# Tuning a minibinder against an ESAT-6-like protein

The target was an ESAT-6-like protein from Eubacteriales.

Target sequence: MAGTIKITPEELRSAAGFLKDKLDAMTSEANQLKARIDTVTSNWEGAAQSAFVAEFTDKMWPVLSKNLPELITGIQGQLNATAKTMEDTDAAIASKIK

Starting binder: SFEEFLEALEEALRAAGASEEDVRAARRLAELFRKRLGGERSYELARAVGKAFKFAPQIKKNPLSDEAWRKFRRSLREIKEALDR

Computed backbone of the complex, before any changes:
């Protein structure tokens, strides 16, 4: 992370919050979609149902349930940890001034 | 025709930077939708699935893009809405 958010703890936390909100919303929608796909395809013929479920499970579902969540959670964690370190440093300095 | 639609979908996905694996997956899902649902629903589902494969890579490239997230999430909702009909 090198762009517009490395300047202040507040900017880092704002970016982390953005990522958390977007990932949470996407995950909710992904779970609803998966449940609907499972329901609809349960009424299909066996071979075609199996082929569709396999293609969705092998190609689309990993993006929604693993690849994007892991990437985004990792970035979110780095941003929050950096912001916390900066805030703890500021607090430690302030406490020594008294 | 449906084949002309599929060719246009594949071209659009390639232009958007989708991998060949994703292009093949989108096509196969569209064919299965056509076979099971028929009519206008199959086109709507295929288009929405294509959008999902198109916009997911854009999130990976720029995770702080509100536009990339909005388009990807809309594509997921469109798939579900088409299945709900």
């Amino acid at each position: 992370m090198a762009g517009t958010i490395k300047i202040t703890p507040e900017e880092l936390r704002s970016a982390a919050g953005f990522l958390k909100d977007k990932l949470d919303a996407m995950t909710s929608e992904a779970n609803q979609l998966k449940a609907r796909i499972d329901t609809v395809t349960s009424n299909w013929e066996g071979a075609a149902q199996s082929a569709f479920v396999a293609e969705f499970t092998d190609k689309m579902w990993p993006v929604l349930s693993k690849n994007l969540p892991e990437l985004i959670t990792g970035i979110q964690g780095q941003l929050n940890a950096t912001a916390k370190t900066m805030e703890d440093t500021d607090a430690a300095i302030a406490s020594k001034i008294k | 025709s449906f084949e002309e639609f599929l060719e246009a979908l594949e071209e659009a996905l390639r232009a958007a930077g989708a991998s060949e694996e994703d292009v093949r997956a989108a096509r196969r899902l569209a064919e299965l939708f056509r076979k099971r649902l028929g009519g206008e629903r199959s086109y709507e589902l295929a288009r929405a699935v294509g959008k999902a494969f198109k916009f997911a890579p854009q999130i990976k490239k720029n995770p702080l893009s509100d536009e990339a997230w909005r388009k990807f999430r809309r594509s997921l909702r469109e798939i579900k809405e088409a299945l709900d009909r």

All structures and effects described here were computed, and none was measured in an experiment.

## Helix 1 and contacts across the binding face

As a result of L13→M in the binder, predicted affinity decreased. Neither leucine nor methionine made a lasting contact with the target from this spot in helix 1, so the interface did not explain the loss. The starting design remained the baseline, the best design so far and the one on which each new variant was built.

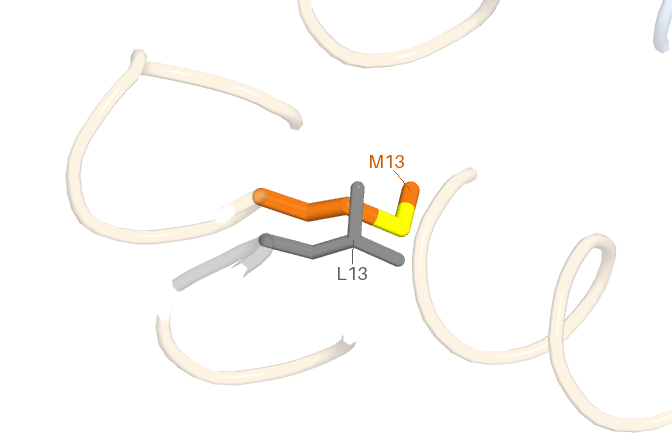
L13→M, with the old side chain in gray and the new one in orange; target residues are blue in close-ups, though none is near enough to appear here. Throughout, dashed lines are the polar contacts of just the one model drawn; only those that persist from model to model count as bonds in the text.

D22→Q/V49→I/D66→E made modelled binding weaker. The binder's Q22 gained a contact with the target's K59, while I49 lost the one that valine had made with the target's M60. E66 kept aspartate's partners, target F18 and K22. The lost hydrophobic contact may have mattered, but the substitutions came together, and none was kept.

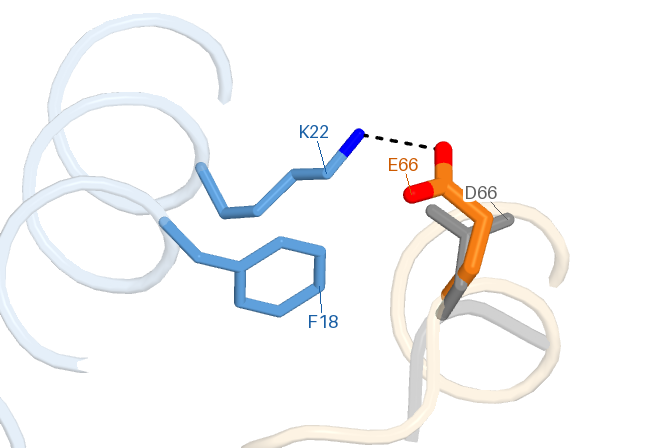
D66→E beside the target's F18 and K22.

The F33→H/I79→T/D84→W variant was predicted to bind far less strongly, and it could not be placed reliably on the target. In the baseline, F33 had rested against target W44 and F52, I79 had touched target L33 and M60, and D84 had formed a salt bridge with target R36. Making hydrophobic positions polar while removing a charge pair plausibly cost too much.

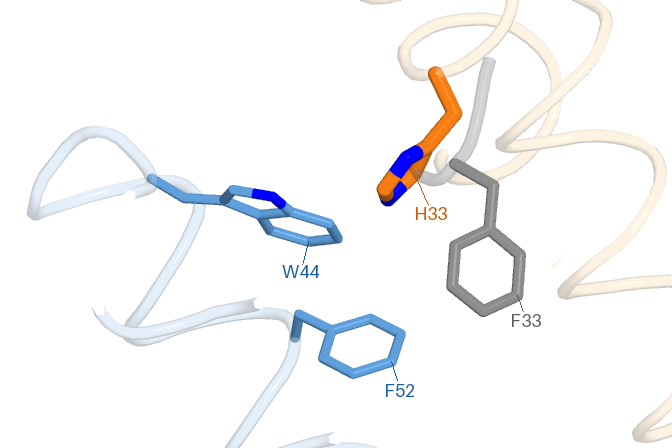
F33→H overlaid on the baseline's pose, with the target's W44 and F52.

## Helix 2 and the start of helix 4

The A25→I substitution was roughly neutral with respect to predicted affinity. Like alanine, isoleucine touched the target's K59 from helix 2. The extra bulk found no new partner, and alanine stayed.

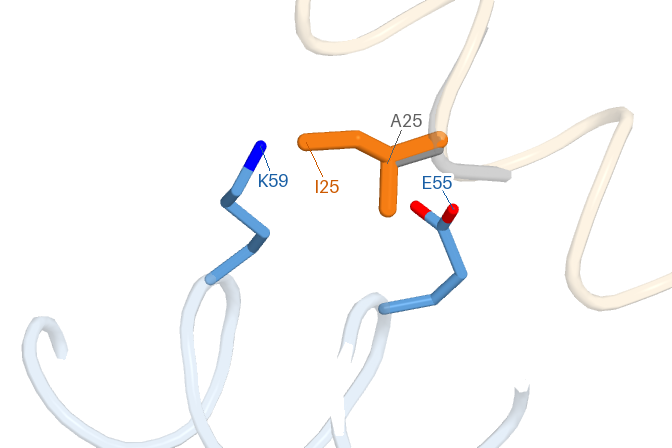
A25→I near the target's E55 and K59.

With R36→E in the binder, computed affinity fell sharply. Arginine had lain against the target's W44 and A48, whereas glutamate kept only A48. Farther away, binder K60 lost touch with target L68. A long arginine suits the face of a tryptophan ring, while a shorter, negative side chain probably fit poorly there, especially with the target's E45 nearby.

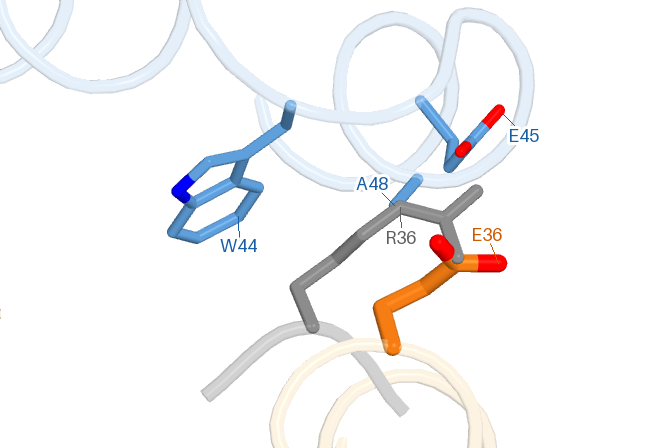
The binder's R36→E with the target's W44, E45 and A48.

D66→E alone made essentially no difference to predicted binding and was not adopted. Either acid, sitting at the start of helix 4, touched the target's F18 and paired with its K22. At the helix's other end, binder D84 gained packing against target R36, while binder L83 lost its backbone hydrogen bond to that residue. This suggested that the earlier loss with D22→Q/V49→I/D66→E involved one or both of the other substitutions.

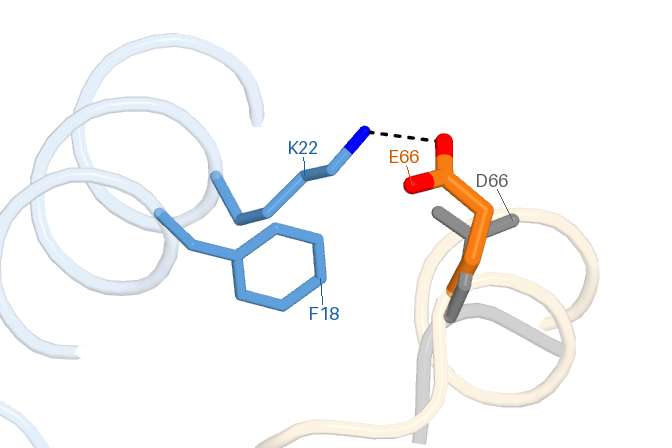
D66→E with the target's F18 and K22.

The L32→K variant was expected to bind much less strongly, and no dependable bound arrangement emerged. The helix 2 leucine had nestled against the target's A51 and F52. That nonpolar patch offers nothing to offset a buried charge, which probably explained the result.

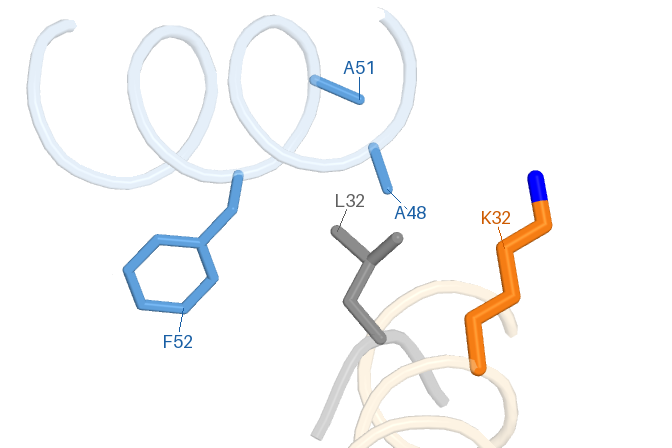
L32→K superimposed on the baseline's pose, near the target's A48, A51 and F52.

The A25→L substitution greatly reduced modelled affinity. Leucine reached the target's E55 and M60 as well as K59, but binder E21 lost its salt bridge to that lysine, and binder K60 and F72 both lost contact with target L68. The leucine may have wedged the partners out of alignment, gaining local contacts at the expense of the wider fit.

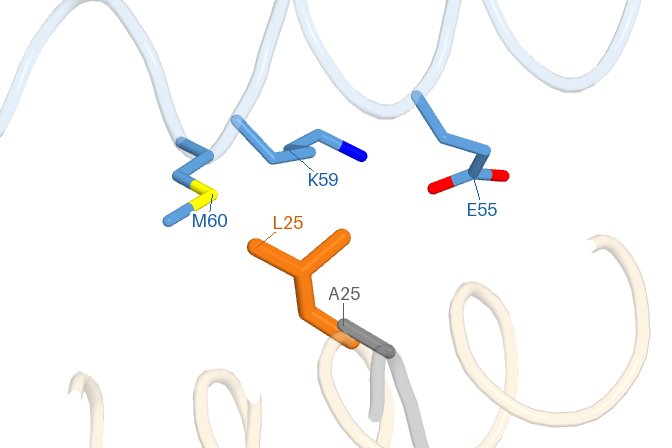
A25→L among the target's E55, K59 and M60.

## The interface ends and the helices between them

As a result of L37→F/L64→F/K80→R, predicted affinity increased greatly, and this variant became the baseline. In helix 2, F37 settled against the target's W44, which leucine had only grazed. In the binder's loop, F64 met the same target residues as before, A15, F18 and L19. In helix 4, R80 kept lysine's contacts with target Q32 and R36, and added target L33 and a salt bridge to target E29.

Binder L76 and D84 also gained contacts, although binder E21 and R73 lost salt bridges and binder W69 parted from target F18. Broad rings against aromatic partners and arginine's longer reach could all have helped, but no single substitution could be credited.

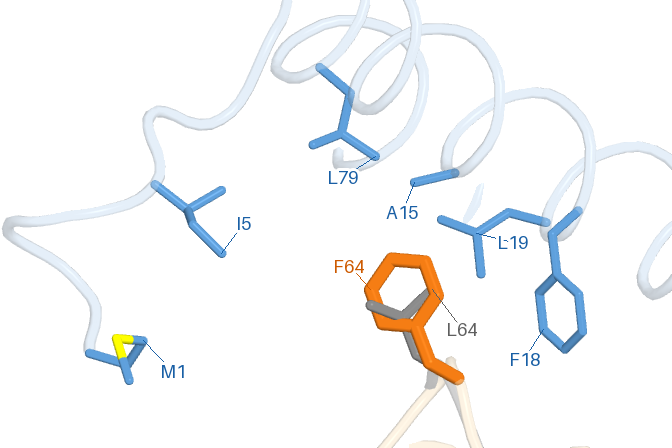
The binder's L64→F, with target residues including A15, F18 and L19.

A25→I, repeated on this baseline, made computed binding weaker. Isoleucine still touched the target's K59, but binder E21 no longer did, and binder I79 lost target M60. A substitution that had been harmless was now costly, perhaps because the adjusted interface left less room.

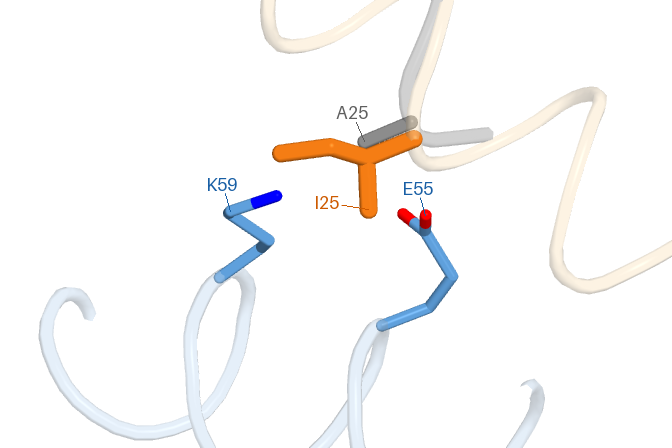
A25→I beside the target's E55 and K59.

The F72→S/R73→P/R77→Y variant was predicted to bind far less strongly, with no trustworthy placement on the target. These helix 4 positions had covered a broad stretch: F72 touched target M26, L64 and L68, R73 touched target A25 and M26, and R77 touched target E29. Serine removed a large hydrophobic group and proline tends to disrupt helices, so either could have done the damage.

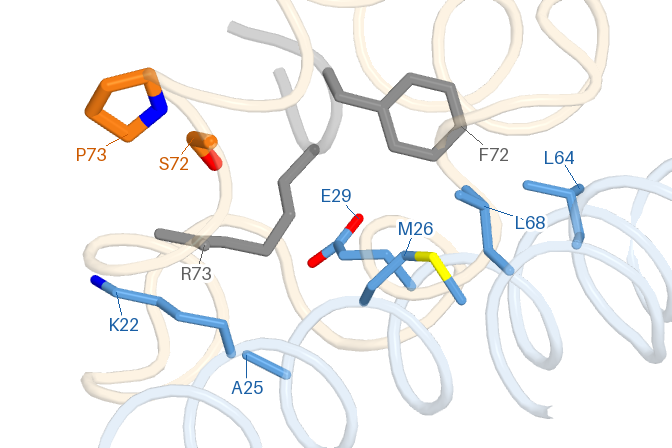
R73→P and F72→S overlaid on the baseline's pose, with the target's K22, A25, M26, E29, L64 and L68.

The L29→G/D66→E/R77→A substitutions sharply reduced expected affinity. Binder L29 had leaned on target F52 and E55, whereas glycine only brushed target A48, and nearby binder E21, A25 and R28 lost contacts too. A77 no longer reached target E29, while E66 kept its partners. Since D66→E had been neutral alone on the earlier baseline, the truncations were likelier causes, particularly a flexible glycine within helix 2.

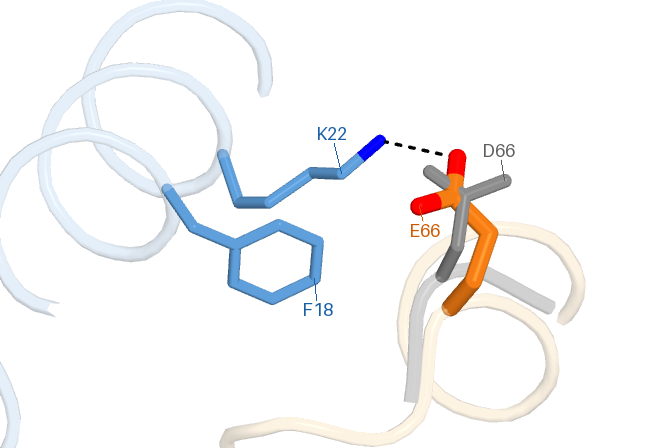
D66→E next to the target's F18 and K22.

## Helix 1, the loop and the polar edges

As a result of L9→Q, modelled affinity increased, and the substitution joined the baseline. Neither residue made a persistent target contact from helix 1, but binder L29 now also touched the target's F56 and M60. A shift in how the binder's helices sat together was one possible cause, though the contacts gave no direct explanation.

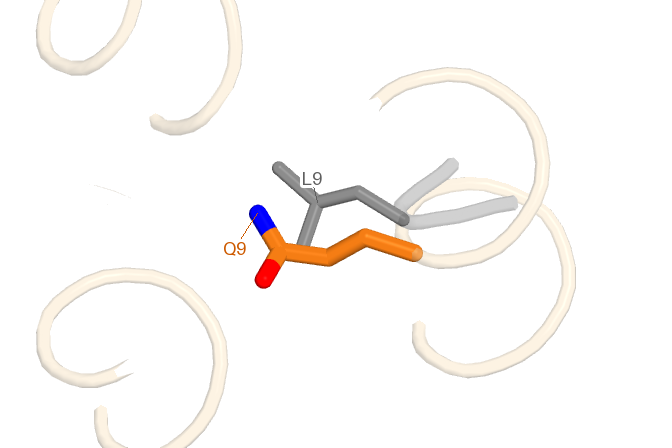
L9→Q, with no target residue close enough to show.

R77→T left predicted binding about the same. Arginine had engaged the target's E29 through packing, a salt bridge and a backbone hydrogen bond, and threonine replaced these with a hydrogen bond. This salt bridge therefore seemed dispensable, perhaps because binder R80 also paired with that glutamate. The baseline kept R77.

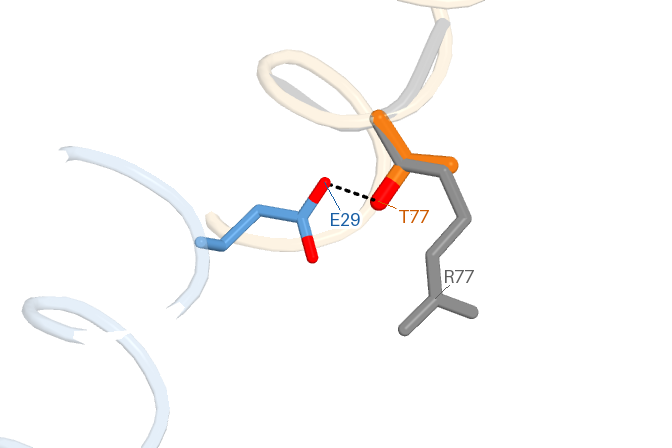
R77→T with the target's E29.

The R36→Q/F64→N/D66→E variant was expected to bind about as strongly as the baseline. Binder Q36 stayed against target W44 and added a hydrogen bond to the backbone of target E45. N64 only skimmed target F18 and L19, while E66 kept the salt bridge to target K22 and added packing against it and F18. Gains may have offset the missing ring, or the ring may have mattered little. The variant was not carried forward.

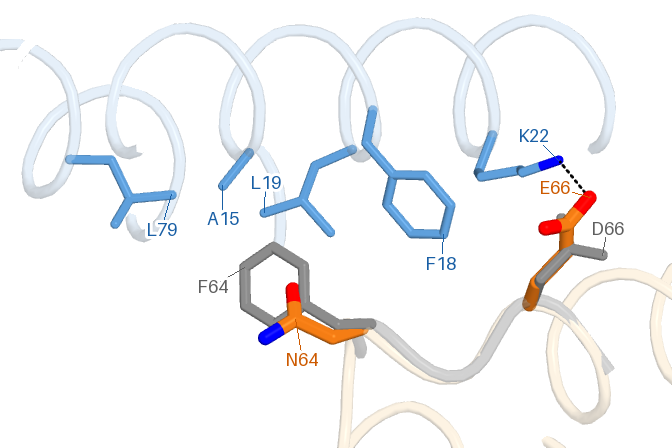
F64→N and D66→E near the target's A15, F18, L19, K22 and L79.

## The tip of helix 4 and the face of helix 2

The R73→E/L83→Y/D84→L substitutions greatly reduced computed affinity. Y83 reached the target's I37, V40, W44 and F52 but gave up leucine's contact with target R36, and L84 could not keep aspartate's salt bridge to that arginine. E73 lost target M26, and binder L29 lost target F56 and M60. Whatever the tyrosine's new contacts offered, it apparently did not cover these losses.

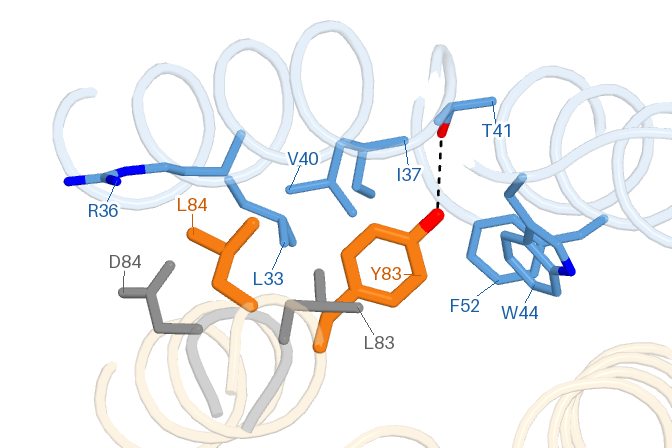
L83→Y and D84→L, with target residues including R36, I37, V40, W44 and F52.

With L29→A/R36→K/D66→N, predicted affinity dropped steeply. Binder L29 had spanned target F52, E55, F56 and M60, while alanine scarcely reached F52. K36 still lay against target W44, and N66 touched target F18 but traded the salt bridge with target K22 for a hydrogen bond. As with glycine, shrinking position 29 was the leading suspect, though it was never tested alone.

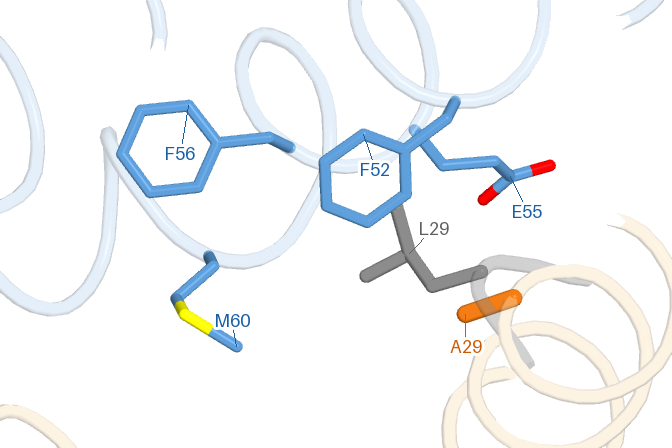
L29→A with the target's F52, E55, F56 and M60.

R36→K/F64→Y/R77→E made no appreciable difference to modelled binding, so the baseline stood. K36 maintained contact with target W44, and Y64 kept target F18 and L19 while losing A15. E77 put a negative charge beside the target's E29 with no evident net cost, again suggesting a permissive position. The result also made K36 a less likely cause of the previous drop.

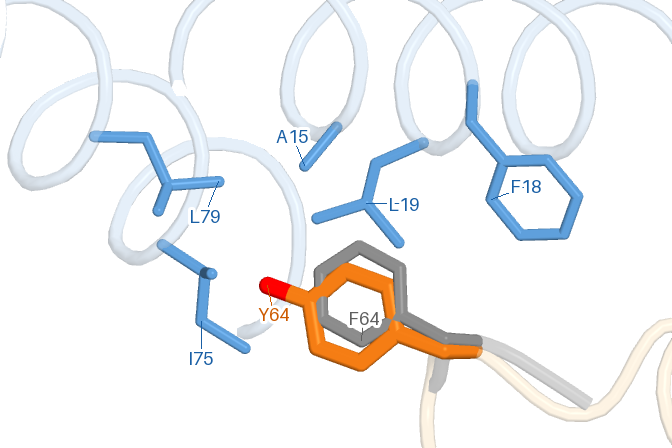
F64→Y near the target's A15, F18, L19, I75 and L79.

The R28→E/K51→F/K60→G variant was predicted to bind much less strongly. E28 turned a salt bridge with target E55 into a meeting of like charges. In helix 3, G60 gave up lysine's packing against target L68 and L71, while position 51 had no stable target contact before or after. Binder R80 also lost its salt bridge to target E29. Repulsion and lost packing were both plausible causes.

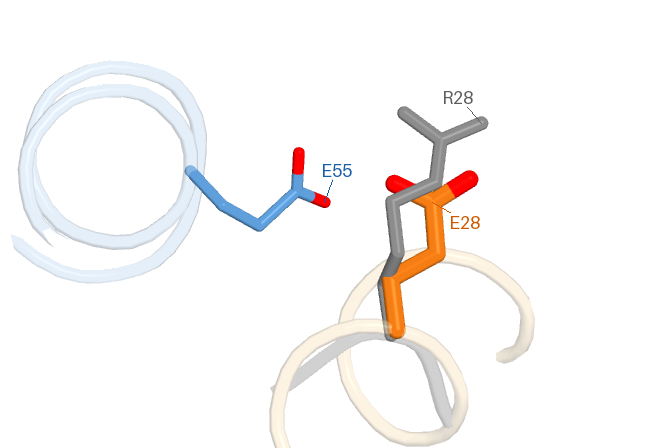
R28→E beside the target's E55.

## The interface as a whole

The best design carried L9→Q/L37→F/L64→F/K80→R. It had a confidently modelled interface and was predicted to bind far more strongly than the starting design.

Final binder: SFEEFLEAQEEALRAAGASEEDVRAARRLAELFRKRFGGERSYELARAVGKAFKFAPQIKKNPFSDEAWRKFRRSLREIREALDR

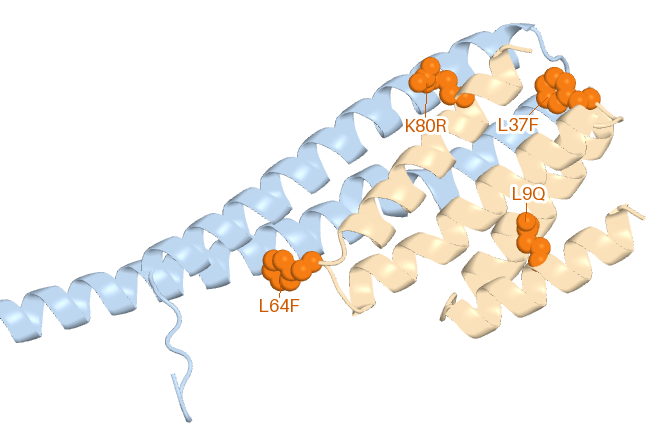
The final complex, with the target in pale blue, the binder in pale orange and the side chains that differ from the start as orange spheres.

The predictions favored a binder that covered the target's nonpolar surface with well-fitted hydrophobic side chains. In helix 2, that meant L29, L32 and F33 around target F52, with F37 against target W44. In helix 4, W69, F72, L76, I79 and L83 followed the strip that included target M26, L33 and V40. Between them, binder F53, I59, K60 and P63 covered target M60, L68, L71, I72 and I75. Several of these binder positions were never varied, so their roles rested on contacts alone.

Around that core, the favored design matched charges: binder R28 with target E55, D66 with target K22, R80 with target E29, and D84 with target R36. Binder position 36 suited a long positive or neutral polar side chain against target W44. Position 77 was forgiving, and position 64 accepted tyrosine or asparagine alongside other substitutions. Away from the interface, glutamine was preferred to leucine at position 9.

The predictions argued most directly against lysine at binder position 32, glutamate at 36 and added bulk at 25. Combined substitutions also warned against shrinking L29 or K60, making the hydrophobic core polar, putting proline in helix 4, and removing the charge pairs made by R28 and D84.